User: What surface does this minibinder cover on its target, a helix-turn-helix domain-containing protein from Pseudomonadota?

Target: MDHVEISYRLRRIGKTQADIARNLGVSPGVVSNVIHGRITSFTVASHIAALIGHEVSELWPSIYVFRPRKIRGGER

Starting binder: SRRLMELHLEAQPIARRMRRAYRIARRLRRMIRHSRSRGVRRRARRALRRVQARLRRLRREHNPVARRYDRAQPRADREEARAERRGGRRHHQ

Predicted complex (target, then binder):
């Protein structure tokens, strides 16, 4: 999923990147960088994925890969 | 890998509960915003507080597992790279 769609879904549910940063104890820049896939943080990424109702591998399929049992069922 | 997969599997049930709780919270917020019944809004606010408390607990359970995953990621990547070199990826030298 591209970062524009992730950001849109967060905005639709009323969550700002600053809110997420505050809840996790990280800077808003870290949250932005994770959304864009510029840095890897399972802690931040899994929180965002839970907020918008997805698996982390659905949002960032090239970064968070779990072999050999990767689940493909959430791709809709 | 195996360590990253085990940490992922440990986190998955917690993450599923968090996703469900966020879905319920969104439904409750819609009820509070749109219902014309004070009784319905009052009950929805009480339920939302309980869901938010559950989310705080779930986050406390999830965060340590996720931080362990983040610490393990660089080591697992190095082990995979070494295994690929030992596995004879070169077809003919």

Model: Two binder helices cover the target helix running through F42, T43, H47, A50 and L51, along with nearby loop residues including E55 and F66. All structures and binding effects here are computed, not measured.

User: What does H to F at binder position 8 do?

Model: H8 rests against target F66. The change is predicted to boost binding greatly, making this mutant the running best. The binder shifts, and F8 touches both target F42 and F66. A nonpolar ring probably suits this aromatic patch better than polar histidine.

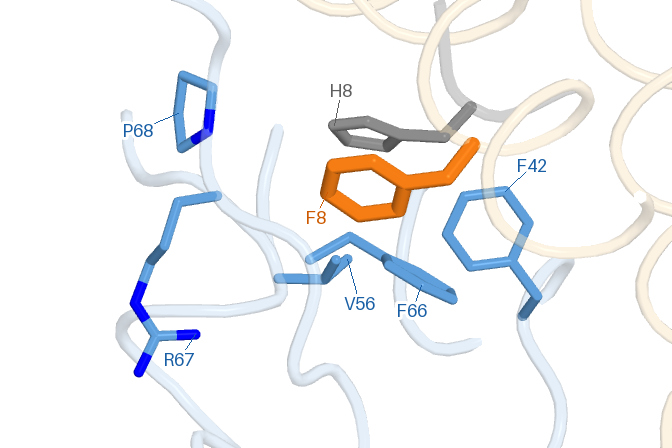
H to F at 8 near target F42 and F66, with the old side chain gray, the new orange and target residues blue. Dashes in these pictures mark polar contacts in a single prediction; a bond that most other predictions lack is treated as absent in the text.

User: And R to Q at 19 with Y to V at 69?

Model: R19 forms a salt bridge with target E55, while Y69 touches target F42, Y64 and F66. Predicted binding diminishes sharply. The pose shifts, Q19 loses the bridge, and V69 keeps only F42. Either loss could be responsible.

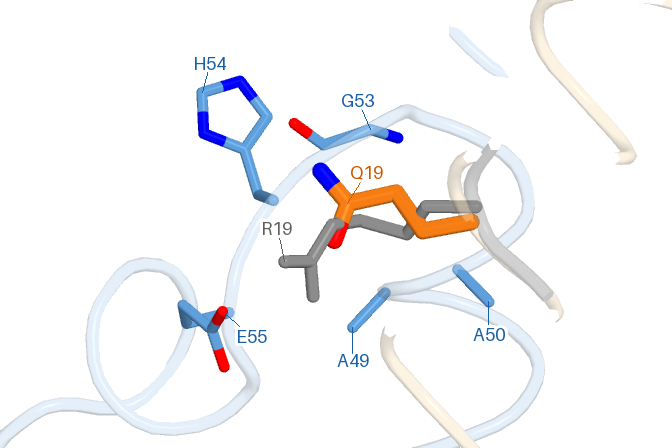
R to Q at 19, near target G53 and E55.

User: What about F to L at 8 and A to W at 11?

Model: Both original residues touch target F42, and F8 also meets F66. The pair is predicted to diminish binding greatly. L8 loses F42, while W11 reaches target S46 and V56 in a shifted pose. The missing ring or tryptophan's bulk may spoil the fit.

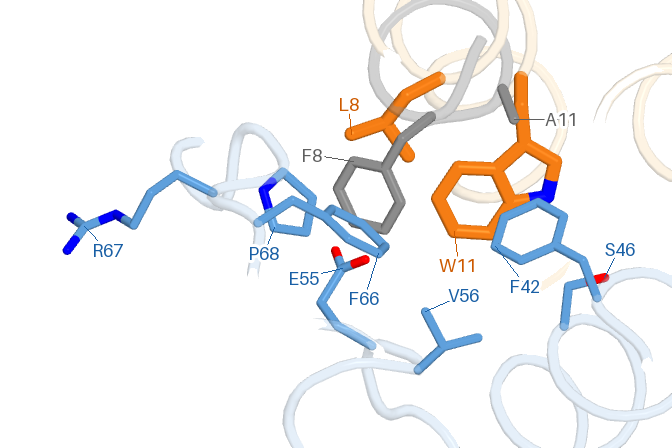
F to L at 8 and A to W at 11, near target F42 and F66.

User: How does R to V at 26 fare?

Model: R26 touches target I13 and hydrogen-bonds to the backbone of target L51. Predicted binding is essentially unchanged, so the running best stays. Valine keeps the I13 contact without the bond, suggesting that bond is dispensable.

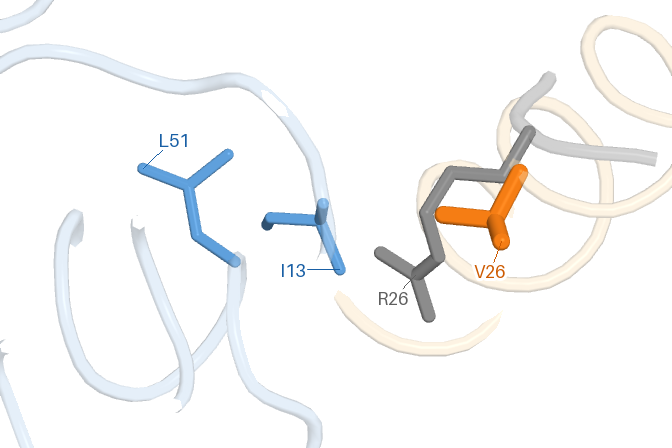
R to V at 26, near target I13 and L51.

User: And R to N at 26, R to E at 29 and H to Y at 62?

Model: R26 meets target I13 and L51, R29 has no stable partner, and H62 grazes target S46. Together the changes are predicted to boost binding, and all carry forward. N26 preserves the old contacts, E29 forms a salt bridge with target K15, and Y62 hydrogen-bonds to S46. Both additions plausibly help, though neither is isolated.

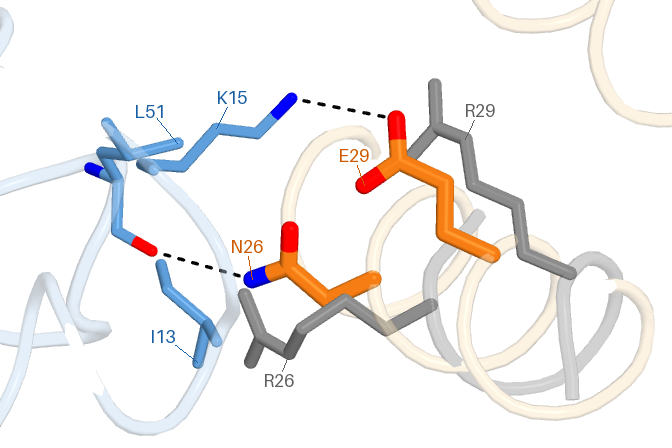
R to N at 26 and R to E at 29, near target I13, K15 and L51.

User: What about F to E at 8 with R to K at 19?

Model: F8 now touches target F42, F66, R67 and P68, while R19 pairs with target E55. Modelled binding diminishes steeply. K19 keeps the salt bridge, but E8 merely brushes target R69. Putting charge on the aromatic patch is the likelier cause.

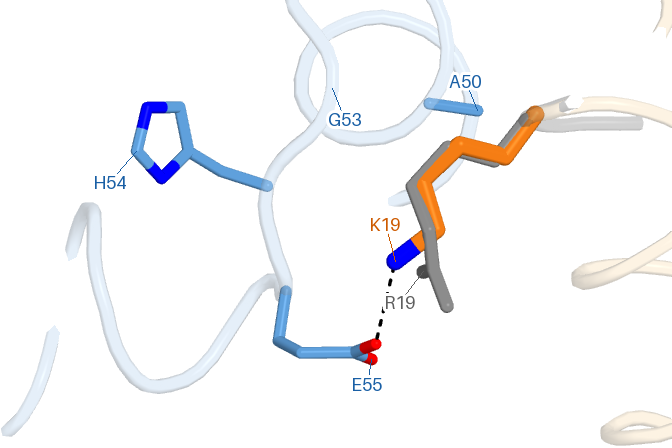
R to K at 19, near target A50 and E55.

User: And A to L at 15 with N to L at 63?

Model: A15 has no lasting contact, and N63 grazes target T43. This mutant is predicted to boost binding and becomes the running best. L15 settles against target S46, L63 skims target N23, L24 and T43, and binder Y62 gains contact with T43. The leucines may fill spare room.

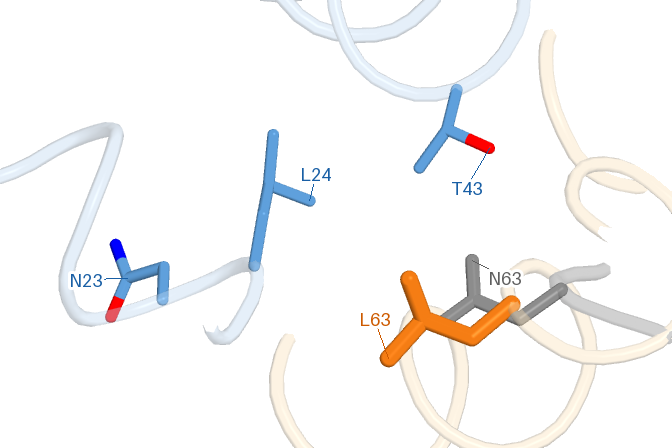
N to L at 63, near target N23, L24 and T43.

User: What does R to E at 59 do?

Model: R59 lies against target N23. Reversing the charge is predicted to diminish binding. E59 only brushes target N23 and H47, and binder Y62 loses some contacts, so arginine's reach may help seat this helix.

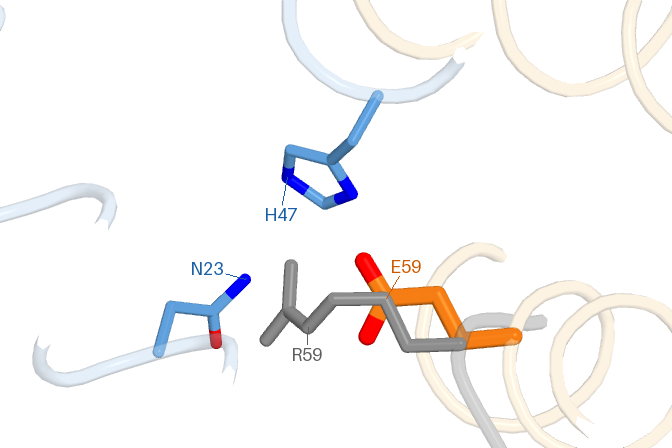
R to E at 59, near target N23 and H47.

User: And A to Y at 11?

Model: A11 sits against target F42. Predicted binding diminishes greatly. Tyrosine still touches F42, but binder F8 no longer does. As with tryptophan, a large ring here probably crowds the patch.

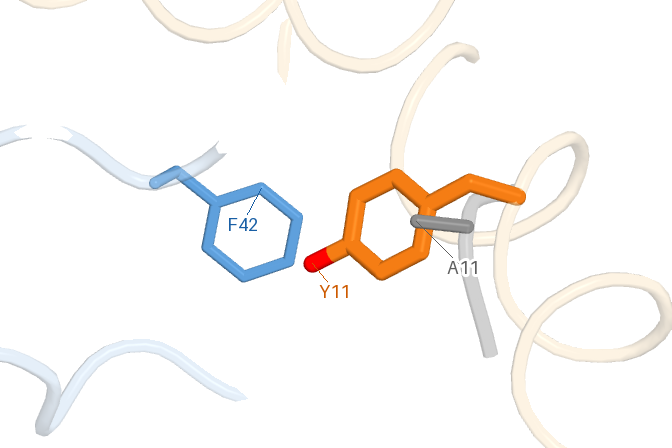
A to Y at 11, near target F42.

User: How about L to Y at 4 and R to Y at 67?

Model: L4 touches target F66, and R67 hydrogen-bonds to the backbone of target L24. The pair is predicted to diminish binding. Y4 finds no stable partner, and Y67 rests on target T43 instead. Either lost contact could matter.

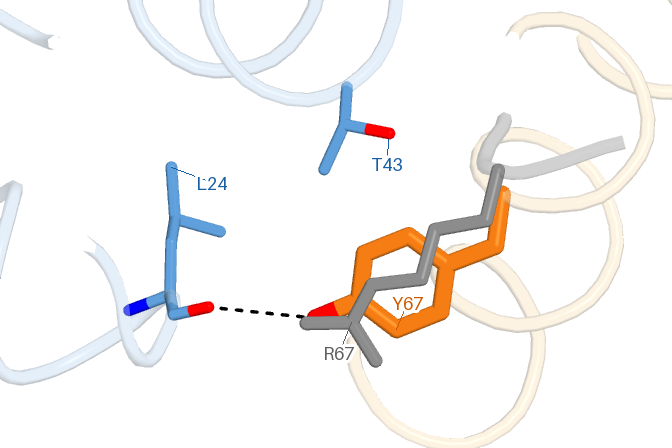
R to Y at 67, near target L24 and T43.

User: And R to S at 16?

Model: R16 makes no persistent target contact. Predicted binding holds level, and the change is not kept. Serine makes none either, so this position probably contributes little.

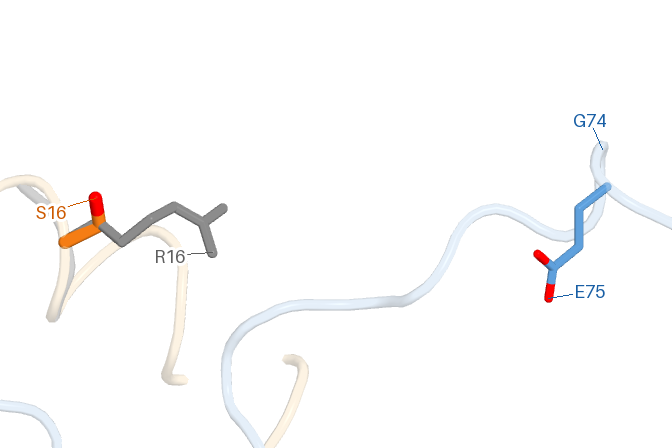
R to S at 16, with target G74 and E75.

User: What does D to K at 70 do?

Model: D70 hydrogen-bonds to target S41 and T43 and to the backbone of F42 and T43. Lysine is predicted to diminish binding greatly. The mutant cannot be placed reliably, so its contacts are unknown. Aspartate probably caps the start of the target helix, accepting bonds from exposed backbone NH groups, which lysine's side chain cannot do.

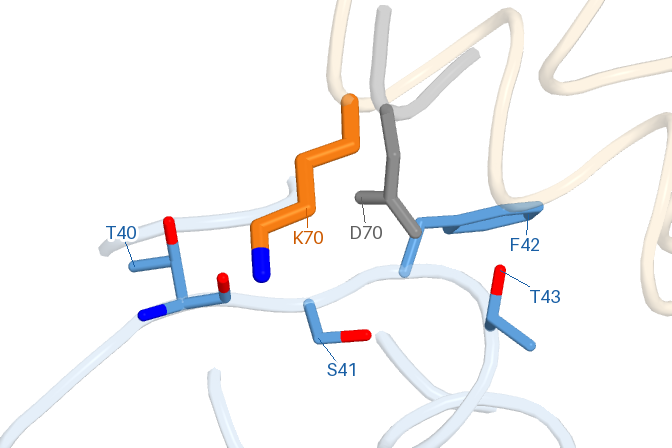
D to K at 70, overlaid on the earlier pose near target S41, F42 and T43.

User: And R to D at 16?

Model: R16 again has no contact to lose. Binding is predicted to stay about the same, leaving the running best in place. D16 approaches the like charge of target E55, apparently at little cost.

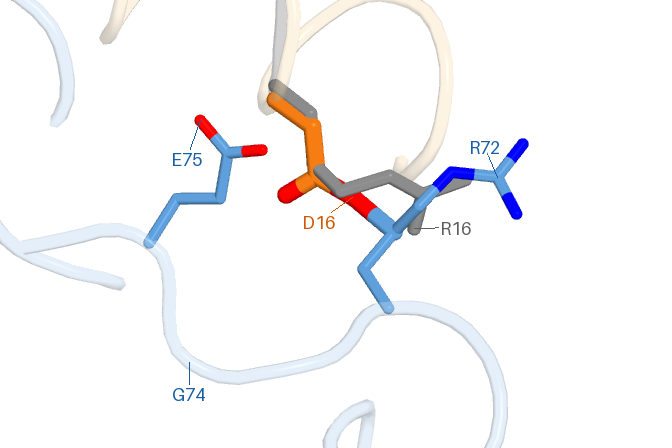
R to D at 16, with target R72, G74 and E75.

User: What if L to F at 4 accompanies R to D at 16?

Model: Of the original pair, only L4 touches the target, at F66. Predicted binding diminishes sharply. Neither replacement holds a contact. Since D16 alone is tolerated, F4 is the likely cause, and like tyrosine it may fit poorly beside F66.

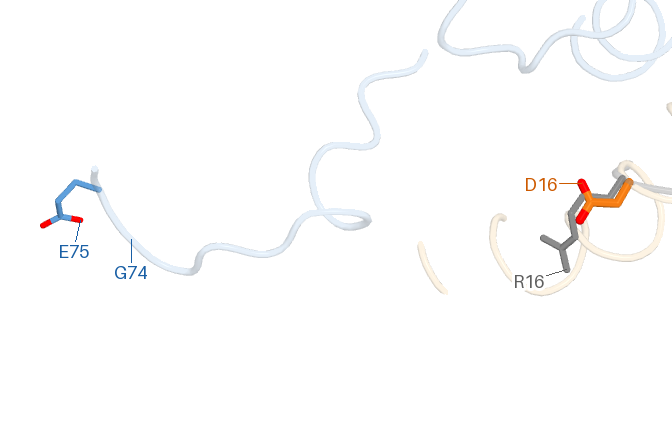
R to D at 16, with target G74 and E75.

User: How about M to R at 5, A to E at 66 and R to E at 68?

Model: M5 touches target F66, binder A66 nestles against target F42 and T43, and R68 has no stable partner. The trio is predicted to diminish binding greatly. R5 retains its contact and E68 stays free, but E66 loses F42. Glutamate may be too large or polar there, though the other changes could contribute.

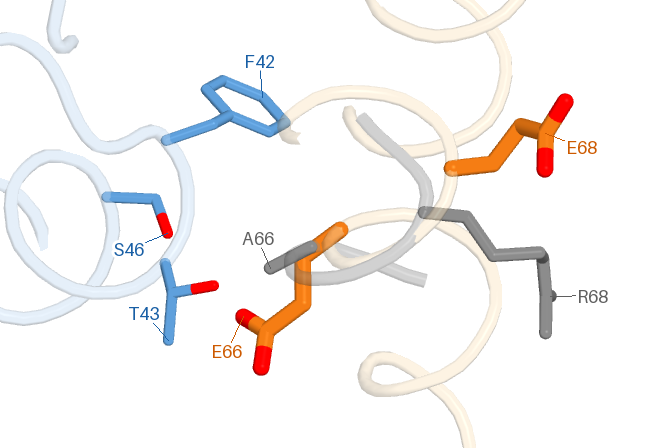
A to E at 66 and R to E at 68, with target F42, T43 and S46.

User: And M to R at 5 with F to H at 8?

Model: Both original residues touch target F66, and F8 also reaches F42. Modelled binding diminishes greatly. Both replacements keep F66, but H8 misses F42. That fits the earlier preference for phenylalanine, although R5 may share the blame.

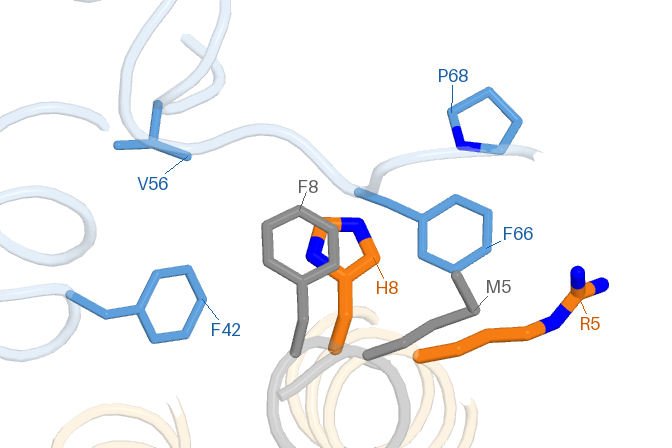
M to R at 5 and F to H at 8, near target F42 and F66.

User: What about L to G at 63 and Y to F at 69?

Model: L63 skims target N23, L24 and T43, while Y69 touches target F42 and Y64. This mutant is predicted to diminish binding. F69 keeps both partners and adds target F66, whereas G63 holds no contact. Glycine may loosen the helix, but its effect is not isolated.

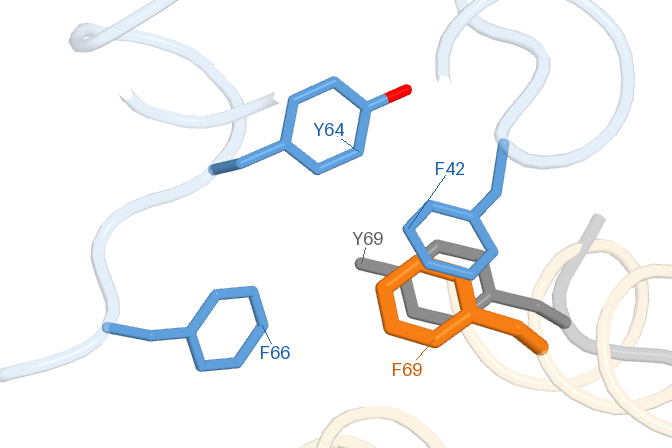
Y to F at 69, near target F42, Y64 and F66.

User: And M to H at 5 with R to H at 20?

Model: M5 touches target F66, and R20 has no lasting contact. Predicted binding hardly moves, so neither change is kept. H5 still meets F66 and H20 stays free, suggesting some tolerance at both positions.

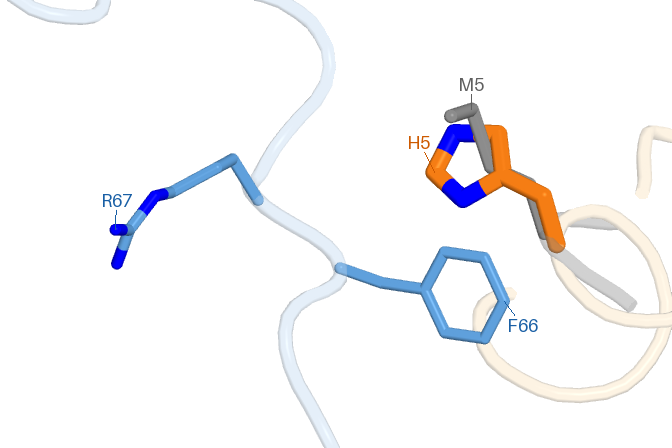
M to H at 5, near target F66 and R67.

User: Which design is best overall, and what does this target want?

Model: The best carries F8, L15, N26, E29, Y62 and L63: SRRLMELFLEAQPILRRMRRAYRIANRLERMIRHSRSRGVRRRARRALRRVQARLRRLRREYLPVARRYDRAQPRADREEARAERRGGRRHHQ

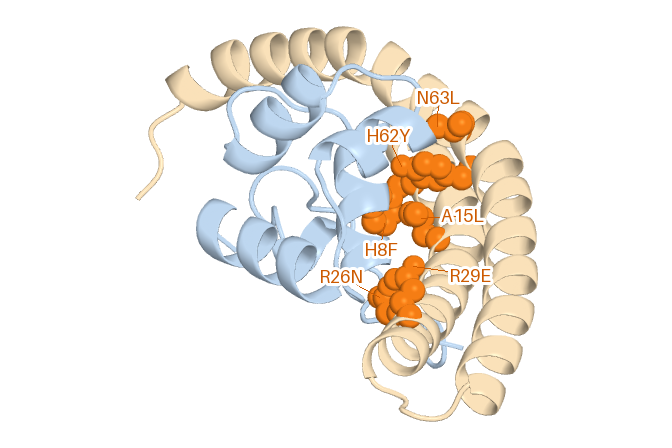
The final complex, with the target pale blue, the binder pale orange and changed side chains as orange spheres.

Together these changes are predicted to boost binding greatly over the start, with a confidently modelled interface.

The predictions favor covering target F42 and F66 with phenylalanine at binder position 8, supported by leucine at 4, an aromatic ring at 69 and small residues at 11 and probably 66. They also favor aspartate at 70 for the start of the target helix, and arginine at 59 against target N23.

Combined changes suggest a positive charge at 19 for target E55, a negative one at 29 for target K15, tyrosine at 62 for target S46, and leucines at 15 and 63. Positions 16 and 26 appear tolerant. The predictions disfavor bulky rings at 4 or 11, losing phenylalanine at 8, reversing the charge at 59 or 70, and possibly glycine at 63.